The target is a DUF4259 domain-containing protein from Luteolibacter.

Target sequence: MGAWGTGCFENDDAMDWIWDLDDADDTTLLKDIFSGCIESKDYLEAPDGSIVIAAAGVVAALNGEPDEELPDGVTAYVEKIDTEPSADLKALATKAVKKVSGDSELKELWEEAGTLDEWLKAIAGLQKRLQ

Starting nanobody, numbered sequentially rather than by an antibody scheme: QVQLVESGGGSVQAGGSLRLSCAASGTIDNDWIVGWFRQAPGKEREGVAALFALSGSGYYADSVKGRFTVSLDNAKNTVYLQMNSLKPEDTALYYCAAKRGLSSALLLPEKYDYWGQGTQVTVSA

Backbone model:
Amino acid sequence: MGAWGTGCFENDDAMDWIWDLDDADDTTLLKDIFSGCIESKDYLEAPDGSIVIAAAGVVAALNGEPDEELPDGVTAYVEKIDTEPSADLKALATKAVKKVSGDSELKELWEEAGTLDEWLKAIAGLQKRLQ
Amino acid sequence: QVQLVESGGGSVQAGGSLRLSCAASGTIDNDWIVGWFRQAPGKEREGVAALFALSGSGYYADSVKGRFTVSLDNAKNTVYLQMNSLKPEDTALYYCAAKRGLSSALLLPEKYDYWGQGTQVTVSA
Repeated sequence: MGAWGTGCFENDDAMDWIWDLDDADDTTLLKDIFSGCIESKDYLEAPDGSIVIAAAGVVAALNGEPDEELPDGVTAYVEKIDTEPSADLKALATKAVKKVSGDSELKELWEEAGTLDEWLKAIAGLQKRLQ
Repeated sequence: QVQLVESGGGSVQAGGSLRLSCAASGTIDNDWIVGWFRQAPGKEREGVAALFALSGSGYYADSVKGRFTVSLDNAKNTVYLQMNSLKPEDTALYYCAAKRGLSSALLLPEKYDYWGQGTQVTVSA
């Protein structure tokens, strides 16, 4: 699976995951993604890291702070949910994203590519949009 | 690392119900996602439902939403698929599958690592 940018949805793993939103009728899937990341004792593999970041991008969109371009599936989901994220959901998103940016295979891949600083700036921007 | 055995398949008339079981030989802890898939003759295997073991949350394909329910019995290390209001188009070989982590596309069979052998469900008109 490849990435073509540092944005939340600029990778194949995120775009594959978005299909799950079609079948989601509330924010439970997002909560499950963040809680799974936070509670997991396994090393966080790159596809899972990408999914956490994408889910946080969806929370940011629900929070009125979307990425500049949203996939159609995300736009449809945000319109379907039509509510602001709870404080608890935002806190879970923030915590999960911190874990991904701290110690994960995804972080290692950005570091190996020589573009870690660009990715961490994108992560910091995302964290602000979750507030 | 985990072995899965399905049971509970059979023949039923349209409108009927069946409960499928997926018994796991290894521990299903909070890091597991368990999915139910089906394959009708001449069709590709498709996702039916998935369950996050951590939360007990179930996720469903549109074609079964409101009719099927997935659940986990931690004490028996068994996942169930309750199928109500069955239709002839539900006829298929049903598989349970499992994976660890958050991996994407809960209803995509290629994302799952462990598979049972399947149990046949036949729904007659």

All structures and binding outcomes here are computed predictions, and none has been measured.

What does S55Y, in the binder's CDR2 loop, do to the starting design?

Result: Predicted affinity is far lower. Ser55 hydrogen-bonds to the target's Asp32, whereas the tyrosine mutant cannot be placed reliably on the target. A large ring may not fit where the short serine reaches its partner. The starting design remains the parent, the best design so far and the basis for each new mutant.

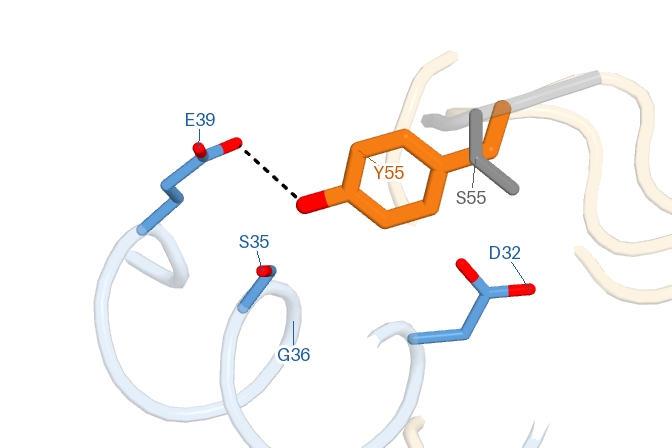
S55Y beside target Asp32, Ser35, Gly36 and Glu39, with the old side chain gray, the new one orange and target residues blue. These views use one predicted model apiece and draw its polar contacts as dashes; a bond that most other predictions lack is treated as absent in the text.

How does S104V, in CDR3, compare with the parent?

Result: Predicted affinity is about the same. Ser104 rests against the target's Trp17 and Ile51, while valine only grazes these and Asp20. The more hydrophobic side chain finds no closer fit, and serine stays.

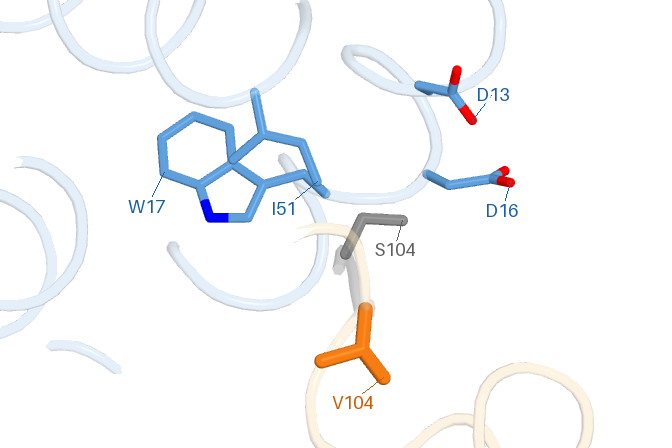
S104V near target Asp13, Asp16, Trp17 and Ile51.

What happens when F52I replaces an aromatic ring in CDR2 with a branched side chain?

Result: The mutant has lower predicted affinity. Phe52 lies against the target's Leu29 and Asp32, but isoleucine loses Leu29 and hardly reaches Asp32. Both side chains are hydrophobic, so the ring's reach and flat face probably matter. Phe52 is retained.

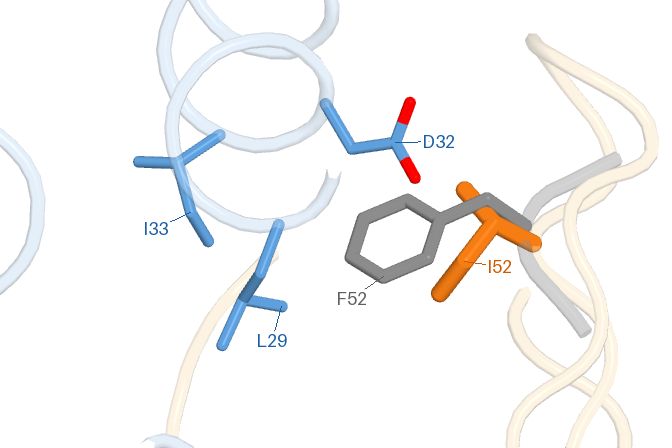
F52I with target Leu29, Asp32 and Ile33.

What is the effect of L106D in CDR3?

Result: Predicted affinity falls sharply. Leu106 sits against the target's Asp20 and hydrogen-bonds to it through its backbone. Aspartate keeps only a faint contact, and the salt bridge from binder Lys111 to target Asp16 also disappears. Repulsion from this acidic helix is a likely cause, and the substitution is dropped.

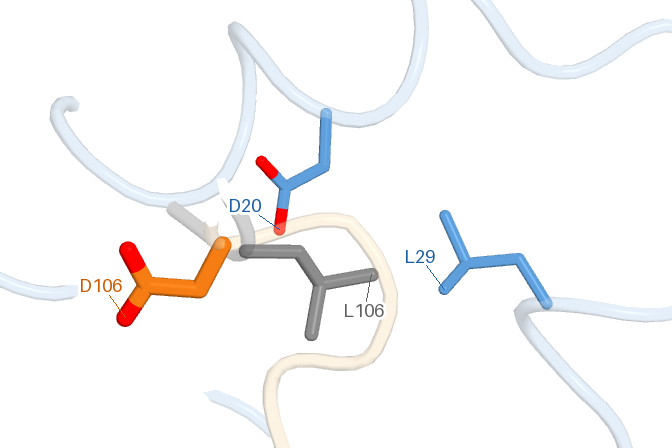
L106D beside target Asp20 and Leu29.

How does the design respond to Y59K, which puts a positive charge in CDR2?

Result: Its predicted affinity is much lower. Tyr59 leans on the target's Leu29 and hydrogen-bonds to that residue's backbone and to Asp32. The lysine mutant has no dependable modelled arrangement, so its contacts are unknown. Positive charge is evidently no guarantee against an acidic target, and the parent stands.

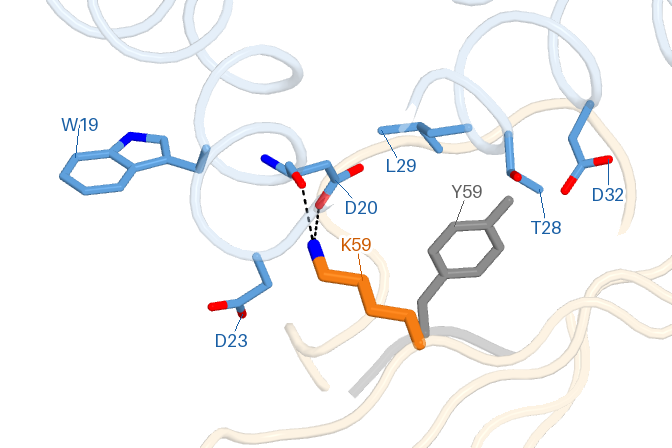
Y59K among target Trp19, Asp20, Asp23, Thr28, Leu29 and Asp32.

And what about Y59V, a small hydrophobic residue at the same position?

Result: Again, predicted affinity is far lower. This complex is also too uncertain to read, though valine's side chain cannot supply tyrosine's hydrogen bonds to target Leu29 and Asp32. This parent may depend on those contacts, and it keeps Tyr59.

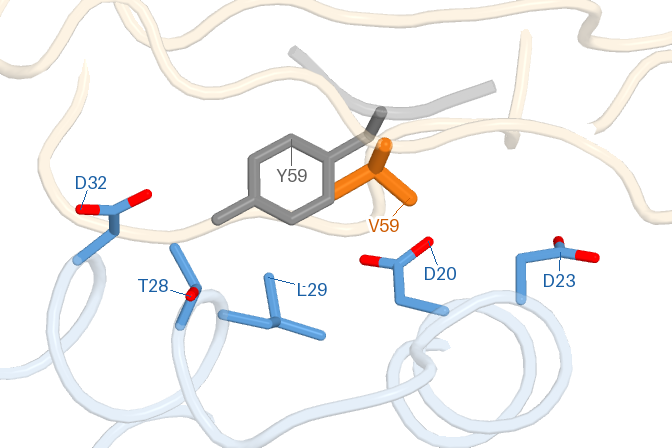
Y59V with target Asp20, Asp23, Thr28, Leu29 and Asp32.

What follows from L54R, also in CDR2?

Result: Predicted affinity is higher. Leu54 touches the target's Ser35 and Glu39. Arginine preserves these contacts, adds Gly36 and forms a salt bridge with Glu39. Its long stem can lie along the helix as leucine does while its charged tip pairs with the acid, which seems to outweigh a lost contact between binder Leu102 and target Ile33. This mutant becomes the parent.

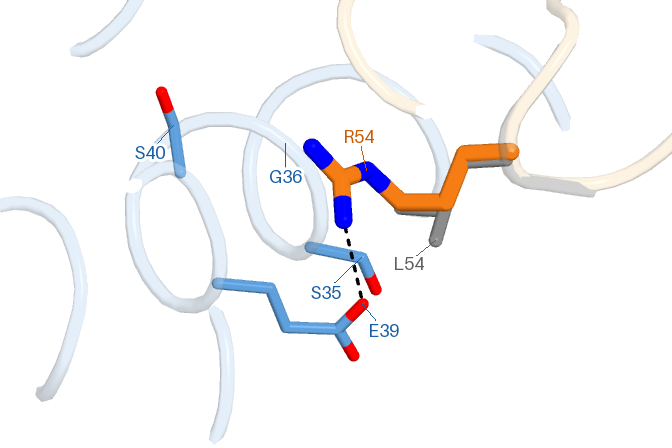
L54R beside target Ser35, Gly36, Glu39 and Ser40.

With Arg54 in place, what does L107Y in CDR3 do?

Result: It gives higher predicted affinity. Leu107 only brushes the target's Asp23, and tyrosine only brushes Asp20 and Asp23, so direct contacts explain little. Elsewhere, binder Asp62 settles against target Asp23, and binder Ala105 and Lys111 against target Asp16. The binder also loses the packing of Asp31 against Ser40 and of Arg54 against Ser35, along with Ala105's backbone hydrogen bond to Asp20. A shift in how the nanobody sits may account for the gain. Tyr107 joins Arg54 in the parent.

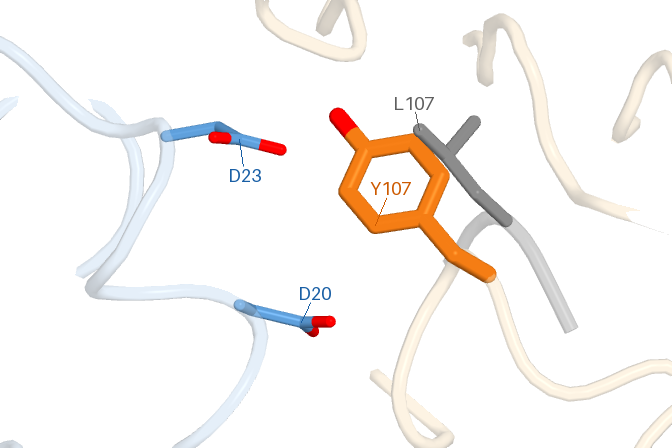
L107Y near target Asp20 and Asp23.

How does adding a hydroxyl to CDR3 with A105S play out?

Result: There is little change in predicted affinity. Ala105 nestles against the target's Asp16, and serine instead hydrogen-bonds to that residue's backbone. The exchange appears roughly even, so the parent keeps alanine.

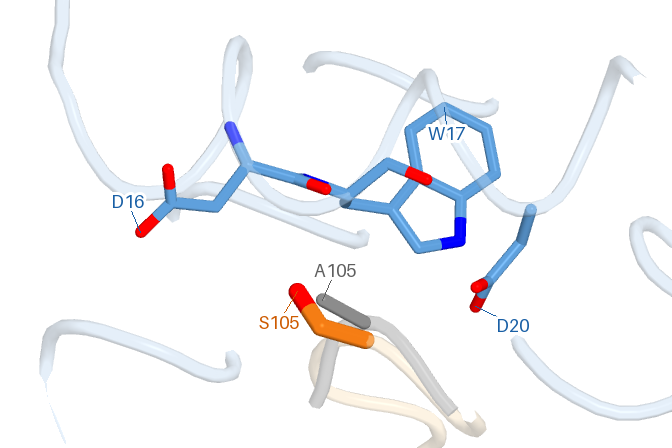
A105S with target Asp16, Trp17 and Asp20.

What happens when D31I removes a negative charge from CDR1?

Result: Predicted affinity is far lower than the parent's. Asp31 lies near the target's similarly charged Asp42, but it also hydrogen-bonds to Ser40. Isoleucine makes no lasting contact. Binder Trp32 now meets target Gly36 and Ser40, while binder Arg54 loses its hold on Gly36 and Glu39, including the salt bridge. Asp31 may therefore help organize its neighbors, a role worth more than relief from repulsion, and it stays.

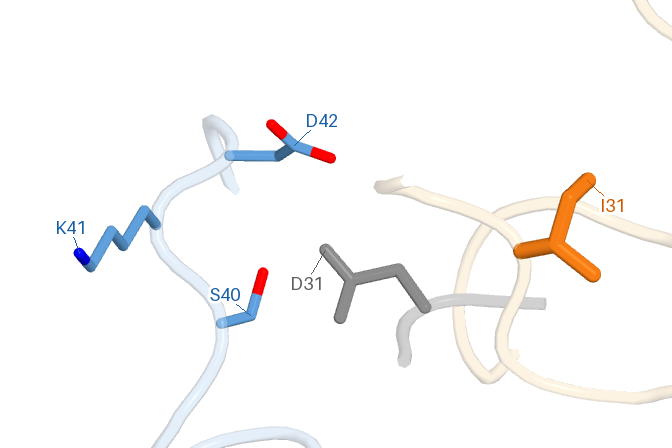
D31I beside target Ser40, Lys41 and Asp42.

Where does G101K, in CDR3, leave the design?

Result: Predicted affinity is essentially unchanged. Gly101 scarcely meets the target's Asp48, whereas lysine forms a salt bridge with Glu45. Binder Ser103 gains a backbone hydrogen bond to target Asp48, and binder Ala105 loses contact with target Asp16. The new bridge may only repay the cost of ordering a flexible lysine and displacing water. The substitution is not carried forward.

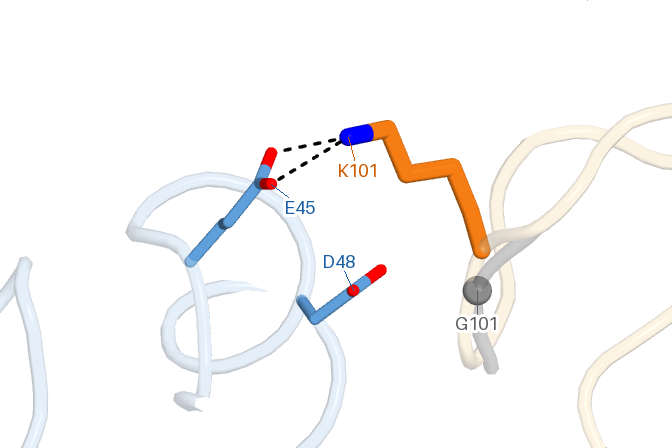
G101K near target Glu45 and Asp48.

What does L102E, an acid in place of the neighboring leucine, do?

Result: The mutant is about level with the parent in predicted affinity. Leu102 contacts the target's Gly36, Cys37 and Asp48, with a backbone hydrogen bond to Asp48. Glutamate keeps that bond, lies against Gly36, Cys37, Ser40 and Leu44, and hydrogen-bonds to Ser40. Binder Ser103 also gains a hydrogen bond to target Asp48 and contact with Ile51. However, the new charge sits near target Asp42 and Asp48, which plausibly cancels these gains. The parent is unchanged.

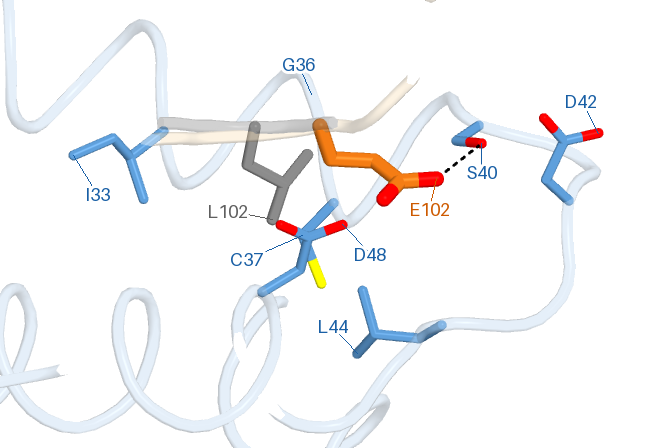
L102E among target Ile33, Gly36, Cys37, Ser40, Asp42, Leu44 and Asp48.

How does Y59N fare in CDR2, now that the parent carries L54R/L107Y?

Result: Predicted affinity holds roughly steady. In this parent, Tyr59 rests on the target's Thr28 and Leu29 and hydrogen-bonds to their backbones and to Asp32. Asparagine merely skims Leu29, while binder Asp62 and Ser103 gain backbone hydrogen bonds to target Asp23 and Asp48, respectively. The contacts do not fully explain why asparagine is tolerated when lysine and valine are not. This parent may rely less on Tyr59, but residue and background both differ, so their effects cannot be separated. Tyrosine is kept.

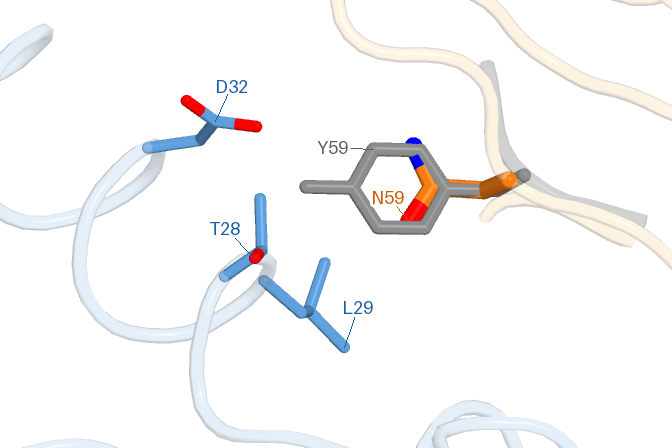
Y59N with target Thr28, Leu29 and Asp32.

What comes of L106I, which moves the branch point of a CDR3 side chain?

Result: Predicted affinity stays about where it is. Like leucine, isoleucine lies against the target's Asp20 and hydrogen-bonds to it through the backbone. Binder Asp62 also gains a backbone hydrogen bond to target Asp23. Taken with L106D, this suggests that an uncharged, hydrophobic side chain matters more here than exact shape. Leu106 remains.

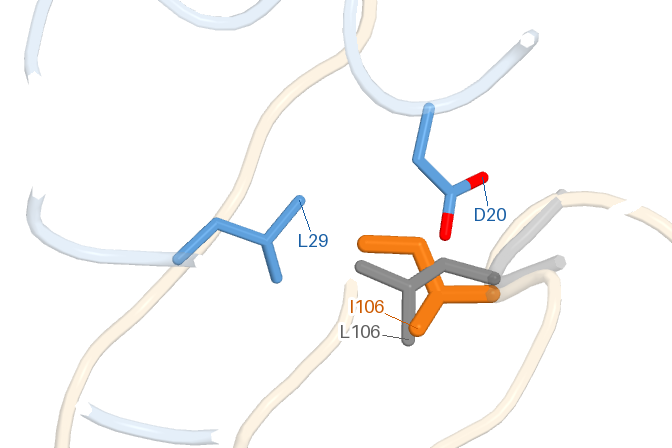
L106I beside target Asp20 and Leu29.

How does Y107H, exchanging one ring for another in CDR3, turn out?

Result: Predicted affinity is lower. Tyr107 has only glancing contact with the target's Asp20 and Asp23, while histidine presses against Trp19 and hydrogen-bonds to Asp20. Binder Leu102 gains contact with target Ser40, but binder Asp62 no longer rests on target Asp23. These changes do not clearly explain the decline, and they show that added contact need not improve a prediction. Tyr107 is retained.

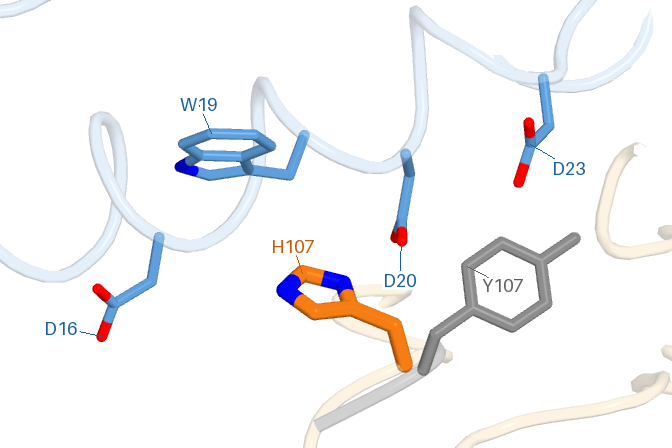
Y107H near target Asp16, Trp19, Asp20 and Asp23.

What happens when L102W puts a large aromatic side chain in CDR3?

Result: The mutant's predicted affinity is higher. Tryptophan keeps leucine's contacts with the target's Gly36, Cys37 and Asp48 and extends to Ile33, Leu44 and Val52, although the backbone hydrogen bond to Asp48 is lost. Binder Ser103 now hydrogen-bonds to Asp48 and trades contact with target Ile33 for Ile51. The broad ring probably fills this largely hydrophobic patch better than leucine, without the charge that glutamate brings. The substitution is kept.

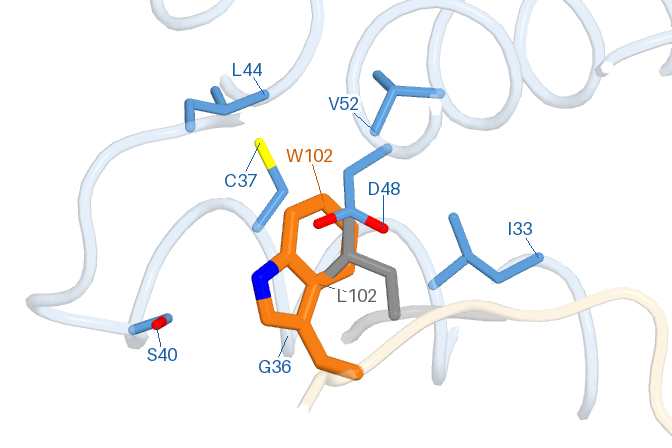
L102W among target Ile33, Gly36, Cys37, Ser40, Leu44, Asp48 and Val52.

The best design overall is L54R/L102W/L107Y, with far higher predicted affinity than the starting nanobody and a confidently modelled interface.

Final sequence: QVQLVESGGGSVQAGGSLRLSCAASGTIDNDWIVGWFRQAPGKEREGVAALFARSGSGYYADSVKGRFTVSLDNAKNTVYLQMNSLKPEDTALYYCAAKRGWSSALYLPEKYDYWGQGTQVTVSA

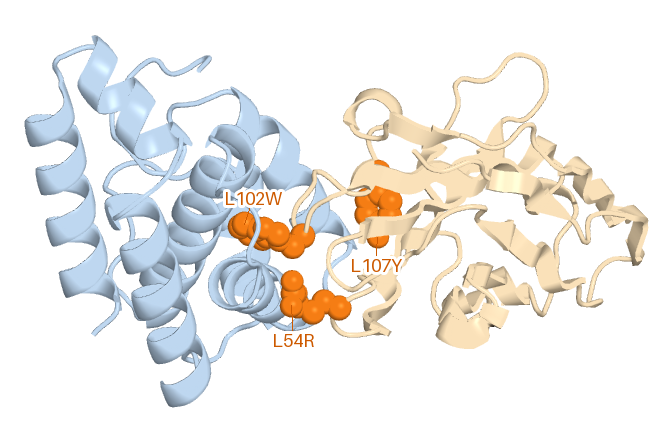
The whole final complex, with the target pale blue, the binder pale orange and the side chains of L54R/L102W/L107Y as orange spheres.

Against this target, the predictions favor a binder that covers a hydrophobic patch and meets the surrounding acids with well-placed partners. In CDR3, that means a large aromatic residue at 102, reaching target Ile33, Leu44 and Val52, and leucine or isoleucine at 106, with its backbone bonded to target Asp20. Tyrosine is preferred to leucine or histidine at 107, perhaps for indirect reasons. Positions 101, 104 and 105 tolerate the substitutions tried without benefiting from them.

In CDR2, the predictions favor arginine at 54 to pair with target Glu39, phenylalanine at 52 against target Leu29, and a small hydrogen-bonding residue at 55, which joins binder Ser57 and Tyr59 around target Asp32. Tyrosine is the safest choice at 59, though asparagine is tolerated alongside L54R/L107Y. In CDR1, Asp31 and its hydrogen bond to target Ser40 are worth keeping. Binder Lys65, Arg100 and Lys111 form modelled salt bridges with target Asp25, Asp42 and Asp16, respectively, although no mutant tests them directly.

The predictions argue against a bulky ring at binder position 55, isoleucine at 31 or 52, lysine or valine at 59, and an acid at 106. Even on so acidic a surface, the value of positive charge depends on its placement: of the positions tried, it raises predicted affinity only at 54, where it adds a salt bridge while preserving that residue's packing.